# Supplementary Note: Edits to a Nanobody Against 1,4-Dihydroxy-2-naphthoyl-CoA Hydrolase

The target is bacterial 1,4-dihydroxy-2-naphthoyl-CoA hydrolase.

Target sequence, numbered sequentially: MKPGRAESVSPASLEGGVQRREAASPGEAGFSRSAYRRFLAIPTRWMDNDAYGHVNNVTYYSYFDTAVNEHLIRDGGLDIAGGPIIGLVVETGCRFHASLSFPETIDAGLAIERLGTTSVVYRIGLFRRGTDSPAATGRFVHVWVDRATQRPAPVPERIRAALAPLVVPP

Starting nanobody, also numbered sequentially: QVQLVESGGGLVQSGDSLRLSCTASGRLDNLLDEGWYRQAPGKRRELVADIYFTGFKYYADSVKGRFTISRDNTKDTVYLQMNSLKPEDTAVYYCNAFLLFSNRDYWGKGTQVTVSS

Structure prediction before any mutation:
Amino acid sequence: MKPGRAESVSPASLEGGVQRREAASPGEAGFSRSAYRRFLAIPTRWMDNDAYGHVNNVTYYSYFDTAVNEHLIRDGGLDIAGGPIIGLVVETGCRFHASLSFPETIDAGLAIERLGTTSVVYRIGLFRRGTDSPAATGRFVHVWVDRATQRPAPVPERIRAALAPLVVPP
Amino acid sequence: QVQLVESGGGLVQSGDSLRLSCTASGRLDNLLDEGWYRQAPGKRRELVADIYFTGFKYYADSVKGRFTISRDNTKDTVYLQMNSLKPEDTAVYYCNAFLLFSNRDYWGKGTQVTVSS
């Protein structure tokens, strides 16, 4: 699995040196659970499966939104109804590695690839419970905006504080 | 791969205008945003103005109404028009671009802006 485990190497082949690998790009099947800082368990639902018996690919994006917004609300104090600064999605992407299906439970892993002044780039991994290879990997991008004007605004301080522990190195 | 080159800095008087330019060499694949940051001696680098691929623009409160960011996509150049300059605007100004494809920030080397009273 490129997801965070290297193949074993003999001690003799590494004598006097360290085997180095370039970091994998986001979205590759090489990310293990260790690439993420927080997990949310998401039970799949009867209606998540499509006619072929697997979670429809569009539903994976709902798991991304759930993982991101659960953190923002519970840890970041995001006030959905009245908060003056909100996160708008400007890009999402998903690489699909394996099927998911009801009644599986998904462990949705979350990390921050870039915590900017007015934008946040999230790394997301969807793991079938009990596995270390992701079923899907994704990228999710918020631009934070003033609700009234829709213009970019700084990430609110409480939200920034809730995101900062999730930042990973490039 | 990607290099950003700033130009247009200099020494000016309070009330003057300057226009900074930042031209990219290399491909700006899947650009999220480009922006101008500044750093005065003894201070932290701060975002001054930012433009997203969507056309969204951000300005720091200290420069709203005086500075304008714009982008010429045909030249891969971002501009910062700085009007009504104040001594407080004195800083090194850095161009930045973030590319989603590479998941990396790219920075210029900076251009000095000095505003005398």

Every structure and every statement about binding here is computed from models; nothing has been measured.

## Threonine in place of Tyr52, aspartate in place of Asn96, tryptophan in place of Phe98

This mutant changes one CDR2 residue and two CDR3 residues of the starting design, the first parent. Tyr52 hydrogen-bonds to the target's Thr118 and Ser119 and lies against Ser119, Val143 and Pro152. Asn96 only grazes the target's Arg114, while Phe98 rests on Arg114 and Val121.

In the triple variant, recognition of the target is predicted to be far poorer than in the parent, which is retained. The model finds no dependable placement for the mutant, so its new contacts cannot be read. Threonine is much smaller than tyrosine and has no ring, which may matter at position 52, but the three edits cannot be separated here.

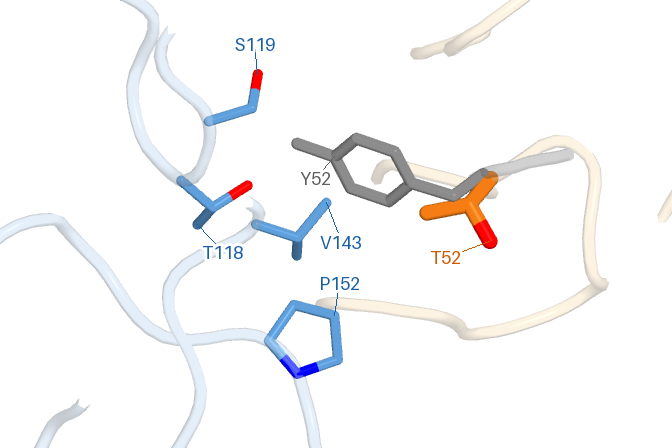
Close-up of threonine in place of Tyr52, laid onto the earlier design's pose, with the old side chain in gray, the new one in orange and the target's Thr118, Ser119, Val143 and Pro152 in blue. In every panel, a dashed line is a polar contact in that particular model; the text follows the consensus of the predictions, so the two can differ.

## Tyrosine in place of Phe101

Phe101 is in CDR3, at the margin of the interface, where it makes only slight contact with the target's Arg139. The edit keeps the aromatic ring and adds a hydroxyl.

Were the binder to take on tyrosine here, the expected result would be essentially no change in binding, and the parent is kept as it is. Tyr101 has no lasting contact with the target. The old residue contributed little at this position, which probably explains why the edit matters so little.

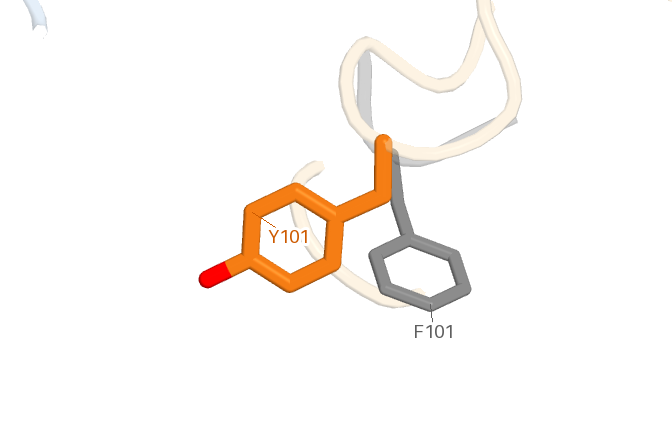
Close-up of tyrosine in place of Phe101, with no target residue close enough to be drawn.

## Tyrosine in place of Phe98

Phe98, also in CDR3, sits more centrally, with its ring against the target's Arg114 and Val121. This edit is made alone, and again the only chemical difference is an added hydroxyl.

The sequence containing Tyr98 is predicted to bound the target more tightly, a plain gain, and it becomes the new parent. Tyr98 touches the same two target residues as before, so the listed contacts do not explain the improvement. A hydroxyl may suit this partly polar surface better than a bare ring, but that is only an inference.

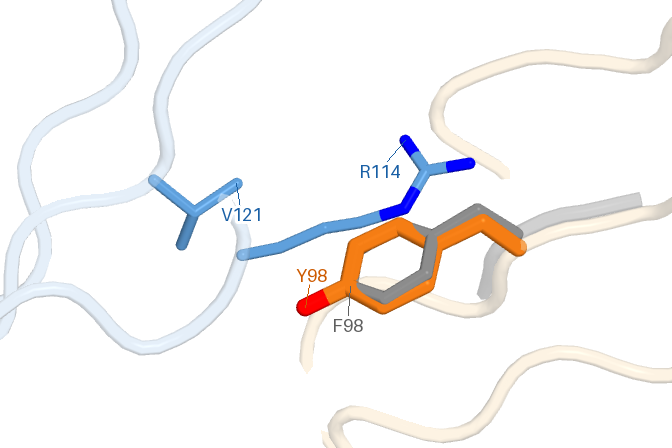
Close-up of tyrosine in place of Phe98, with the target's Arg114 and Val121.

## Threonine in place of Asp33, valine in place of Thr54, asparagine in place of Phe101

From the Tyr98 parent, this mutant alters all three CDRs. Asp33 in CDR1 forms a salt bridge with the target's Arg114. Thr54 in CDR2 lies against the target's Val90. Phe101 in CDR3, in this parent's model, rests on the target's Arg139.

Summary for the three edits together: a predicted setback of plain size, and none is carried forward. Thr33 merely brushes Arg114, Val54 has no stable target contact, and Asn101 gains a hydrogen bond to Arg139. The whole pose shifts, and the binder's Phe53 loses its contact with Val90. Threonine has no charge to pair with Arg114, a likely part of the cost, though the individual shares remain unknown.

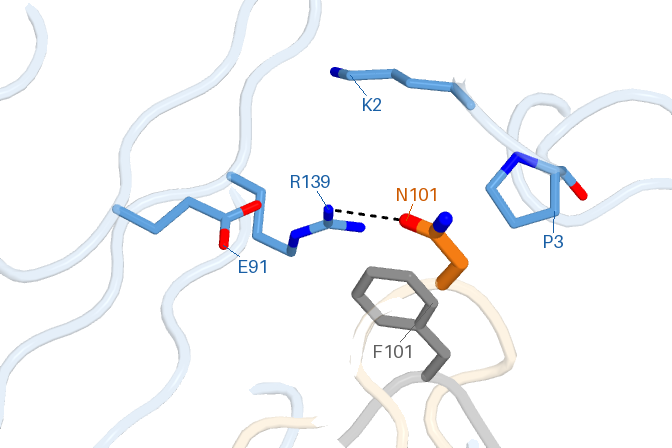
Close-up of asparagine in place of Phe101, with the target's Lys2, Pro3, Glu91 and Arg139.

## Tryptophan in place of Phe53

Phe53 is a CDR2 residue whose ring lies against the target's Val90. Tryptophan is also aromatic but larger.

A quick pass on this edit suggests that it hurts binding, by a plain margin in the prediction, so the parent keeps Phe53. Trp53 makes only marginal contact with the target's Val90 and Glu91. The bulkier side chain perhaps fits less well beside Val90 than phenylalanine does.

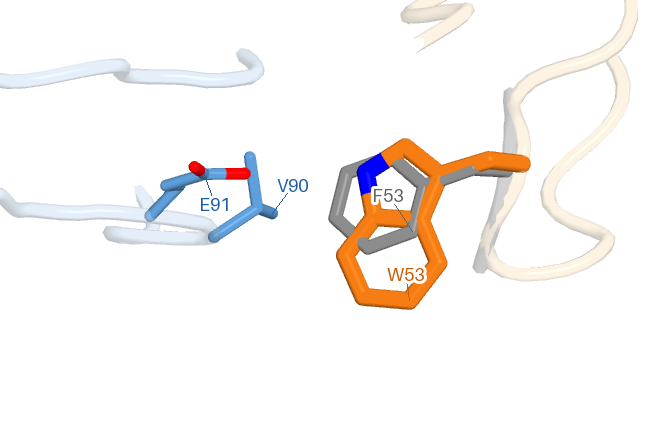
Close-up of tryptophan in place of Phe53, with the target's Val90 and Glu91.

## Histidine in place of Tyr52

Here position 52 is tested by itself. Tyr52 combines hydrogen bonds to the target's Thr118 and Ser119 with contact against Ser119, Val143 and Pro152. Histidine retains an aromatic, polar character in a smaller side chain.

In the His52 variant, recognition of the target is predicted to be far poorer than in the parent, and Tyr52 remains. The mutant has no reliable modelled pose, so no replacement contacts can be described. Histidine may simply be too small to cover the same surface while also serving the polar residues.

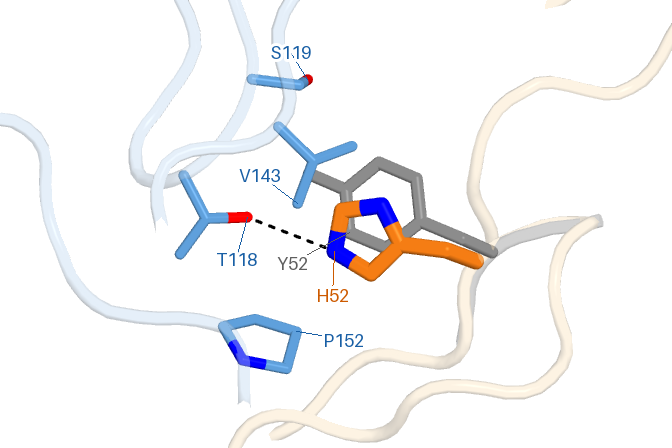
Close-up of histidine in place of Tyr52, with the target's Thr118, Ser119, Val143 and Pro152.

## Phenylalanine in place of Tyr58

Tyr58, at the end of CDR2, lies across the target's Thr117, Thr118, Pro152, Ala153 and Pro154. The edit removes its hydroxyl and leaves the ring.

Were the binder to take on Phe58, the predicted result would be roughly unchanged binding; the edit is not adopted. Phe58 covers the same target residues. The ring therefore appears to do most of the work on this largely nonpolar patch, with the hydroxyl adding little.

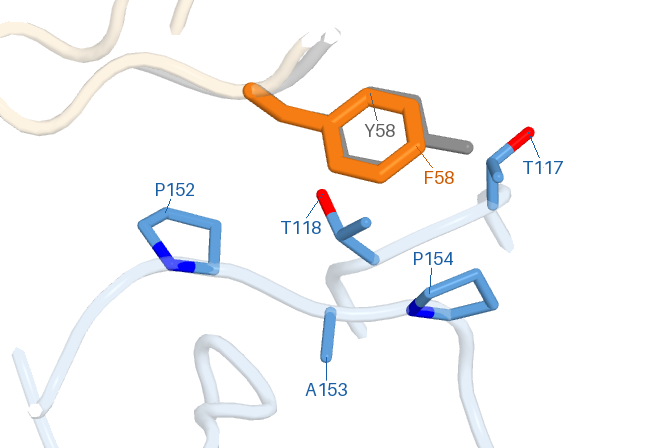
Close-up of phenylalanine in place of Tyr58, with the target's Thr117, Thr118, Pro152, Ala153 and Pro154.

## Glutamine in place of Tyr98

This edit returns to position 98, where the parent's Tyr98 lies on the target's Arg114 and Val121. Glutamine is polar and flexible but has no ring.

The sequence containing Gln98 is predicted to bind the target far more loosely, and Tyr98 is kept. No trustworthy pose emerges from the model. Losing the flat aromatic surface is the likeliest reason, since glutamine still offers polar groups.

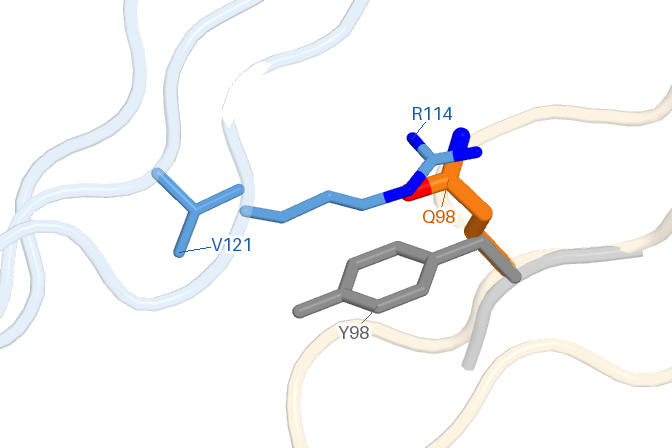
Close-up of glutamine in place of Tyr98, laid onto the earlier design's pose, with the target's Arg114 and Val121.

## Tryptophan in place of Asp105

Asp105, late in CDR3, forms a salt bridge with the target's Arg114. The edit exchanges a small, negatively charged side chain for a large, uncharged aromatic one.

Summary for Trp105: a large predicted setback, leaving the parent unaltered. The model gives no settled placement from which to read contacts. Tryptophan cannot supply the negative charge that pairs with Arg114, which probably accounts for at least part of the loss.

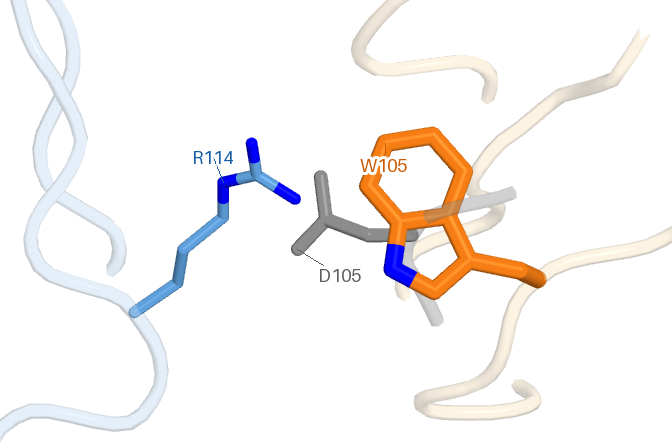
Close-up of tryptophan in place of Asp105, with the target's Arg114.

## Proline in place of Asp33

Asp33 in CDR1 is the parent's other salt-bridge partner for the target's Arg114. Proline is uncharged and more rigid, and here it is introduced alone.

A quick pass on Pro33 suggests that it hurts binding badly in the prediction, so Asp33 stays in the parent. The mutant's pose cannot be trusted, and its contacts are unknown. The missing negative charge is a plausible cause, although proline's effect on the loop could also contribute.

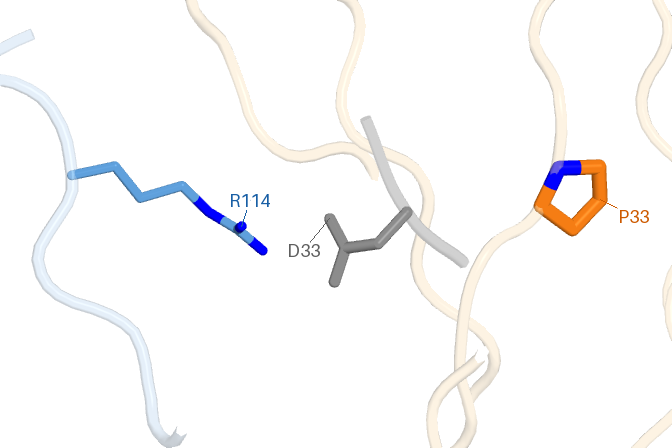
Close-up of proline in place of Asp33, laid onto the earlier design's pose, with the target's Arg114.

## Methionine in place of Leu32, tyrosine in place of Leu100, isoleucine in place of Asn103

Leu32 in CDR1 lies against the target's Val141. Leu100 in CDR3 nestles among the target's Glu91, Val121, Arg139 and Val141. Asn103, also in CDR3, sits against the target's Glu113.

In this triple variant, recognition of the target is predicted to be far poorer than in the parent, and none of the edits is kept. There is no dependable pose to compare. Tyrosine may be too large for leucine's place, and isoleucine offers Glu113 no polar partner, but the combination does not show which edit is responsible.

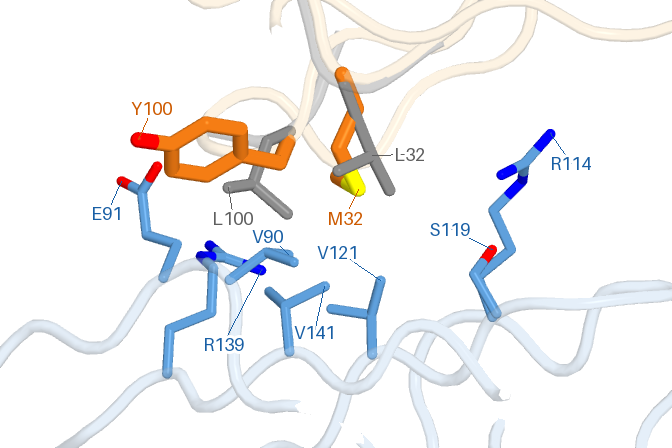
Close-up of tyrosine in place of Leu100 and methionine in place of Leu32, laid onto the earlier design's pose, with target residues including Val121, Arg139 and Val141.

## Leucine in place of Phe56, isoleucine in place of Lys57, serine in place of Asn103

Phe56 in CDR2 rests on the target's Leu88, Val143 and Pro152. Its neighbor Lys57 only skims Pro152. Asn103 in CDR3 again lies against the target's Glu113.

Were the binder to take on all three edits, the expected result would be a plain improvement in binding; together they form the new parent. Leu56 keeps Val143 and Pro152 but gives up Leu88, and Ile57 still only skims Pro152. Ser103 stays against Glu113 and hydrogen-bonds to the target's Glu113 and Arg139. Elsewhere, the binder's Asn30 gains a hydrogen bond to Glu91, and Tyr98 gains one to Glu113 while leaving Val121. The added polar contacts may underlie the gain, but no single edit can claim it.

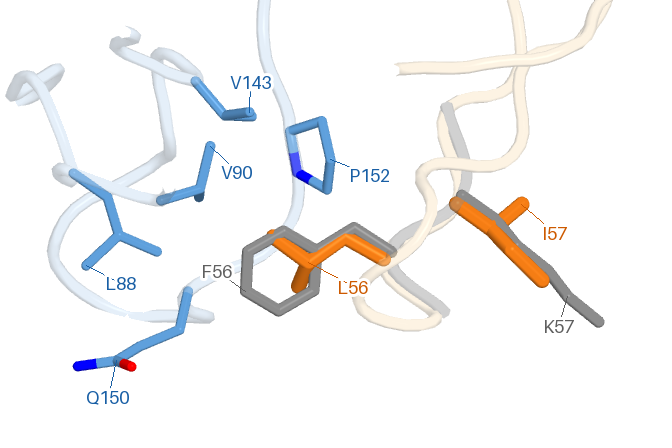
Close-up of leucine in place of Phe56 and isoleucine in place of Lys57, with the target's Leu88, Val90, Val143, Gln150 and Pro152.

## Phenylalanine in place of Leu32

Leu32 in CDR1 still lies against the target's Val141 in the new parent. The edit puts a larger, aromatic side chain in its place.

The sequence containing Phe32 is predicted to bind the target more loosely, by a plain margin, and Leu32 is retained. Phe32 reaches both Ser119 and Val141, and the binder's Tyr58 gains contact with Ala153. However, Asn30 loses its hydrogen bond to Glu91, and Leu100 loses Val141. The larger ring may disturb its neighbors more than its own added contact repays.

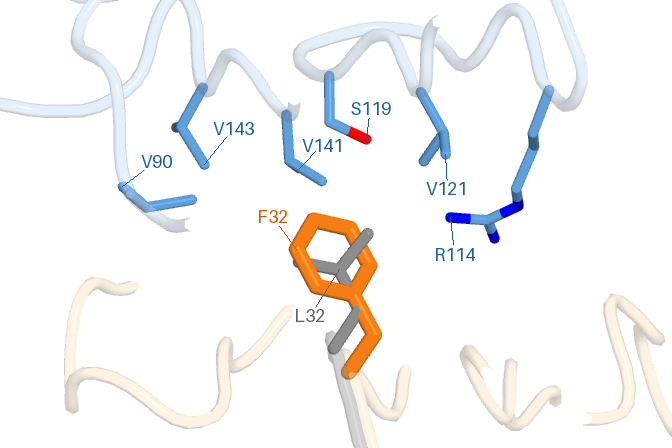
Close-up of phenylalanine in place of Leu32, with target residues including Ser119, Val121 and Val141.

## Threonine in place of Tyr98

In the current parent, Tyr98 hydrogen-bonds to the target's Glu113 and lies on Arg114. Threonine keeps a hydroxyl but loses the ring and much of the size.

Summary for Thr98: a large predicted setback, with Tyr98 kept. Thr98 still touches Arg114 but no longer bonds to Glu113. The binder's Asp33 loses its salt bridge with Arg114, Asn30 its hydrogen bond to Glu91, and Leu100 its contact with Val121. New contacts from Tyr58 to Ala153, Leu100 to Glu91 and Phe101 to Arg139 do not compensate. A hydroxyl without the ring seems insufficient here.

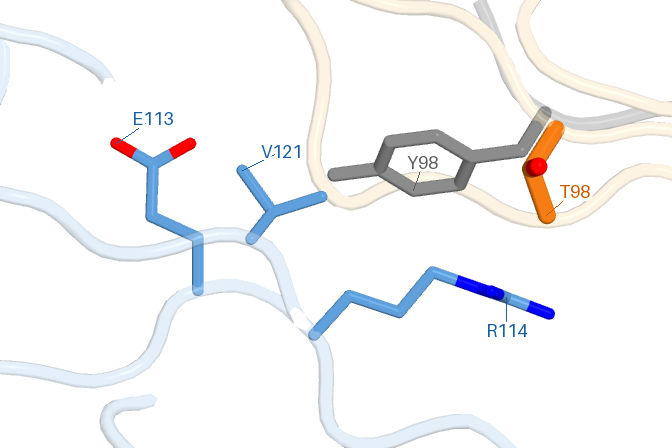
Close-up of threonine in place of Tyr98, with the target's Glu113, Arg114 and Val121.

## Isoleucine in place of Leu32, alanine in place of Leu56, aspartate in place of Tyr98

Leu32 lies against the target's Val141, and Leu56 against Val143 and Pro152. Tyr98 hydrogen-bonds to the target's Glu113 and covers Arg114.

A quick pass on this triple mutant suggests that it hurts binding severely in the prediction, and the parent is unchanged. The model offers no credible pose. Aspartate removes the ring at position 98 and alanine shrinks the contact at 56, but their separate effects, and that of Ile32, are unresolved.

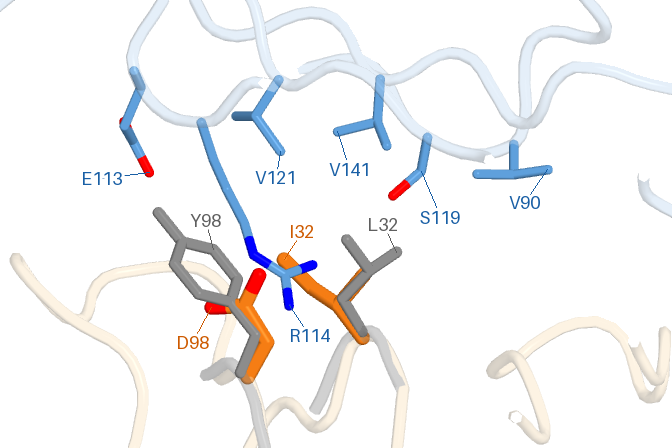
Close-up of isoleucine in place of Leu32 and aspartate in place of Tyr98, laid onto the earlier design's pose, with target residues including Glu113, Arg114 and Val141.

## The best design

The overall best is the last parent: the starting nanobody with Tyr98, Leu56, Ile57 and Ser103. It is predicted to bind far better than the starting design.

Final nanobody sequence: QVQLVESGGGLVQSGDSLRLSCTASGRLDNLLDEGWYRQAPGKRRELVADIYFTGLIYYADSVKGRFTISRDNTKDTVYLQMNSLKPEDTAVYYCNAYLLFSSRDYWGKGTQVTVSS

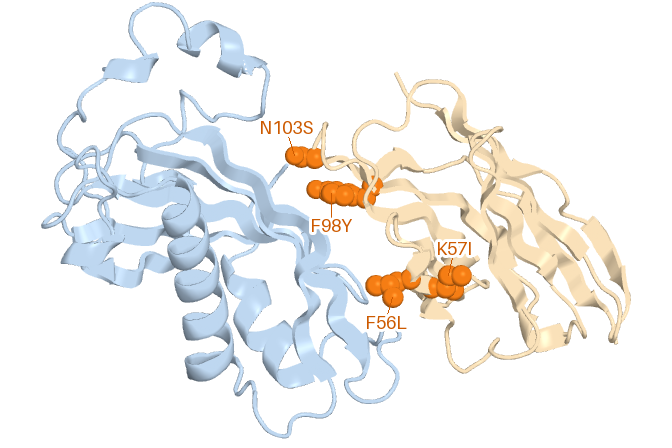
The whole final complex, with the target in pale blue, the binder in pale orange and the side chains that differ from the start as orange spheres.

## What this target wants from a binder

The predictions favor a negative charge at both 33 and 105, facing the target's Arg114. Each uncharged replacement tried alone fares far worse, so these positions are poor places for neutral side chains.

At 98, they favor tyrosine. Phenylalanine is workable but weaker, glutamine and threonine fail badly, and tryptophan is untested alone. Position 52 also favors tyrosine, which joins hydrogen bonds at Thr118 and Ser119 to broad contact; histidine does not replace it. At 58 an aromatic ring seems sufficient, with or without a hydroxyl.

Leucine at 32 and phenylalanine at 53 are favored over the larger aromatics tried there. Leucine at 100 fills a mostly nonpolar site, though its replacement is tested only in company. Leucine at 56 and serine at 103 belong to a favorable combination, so their individual value remains uncertain. Position 101 tolerates tyrosine and appears to offer little leverage.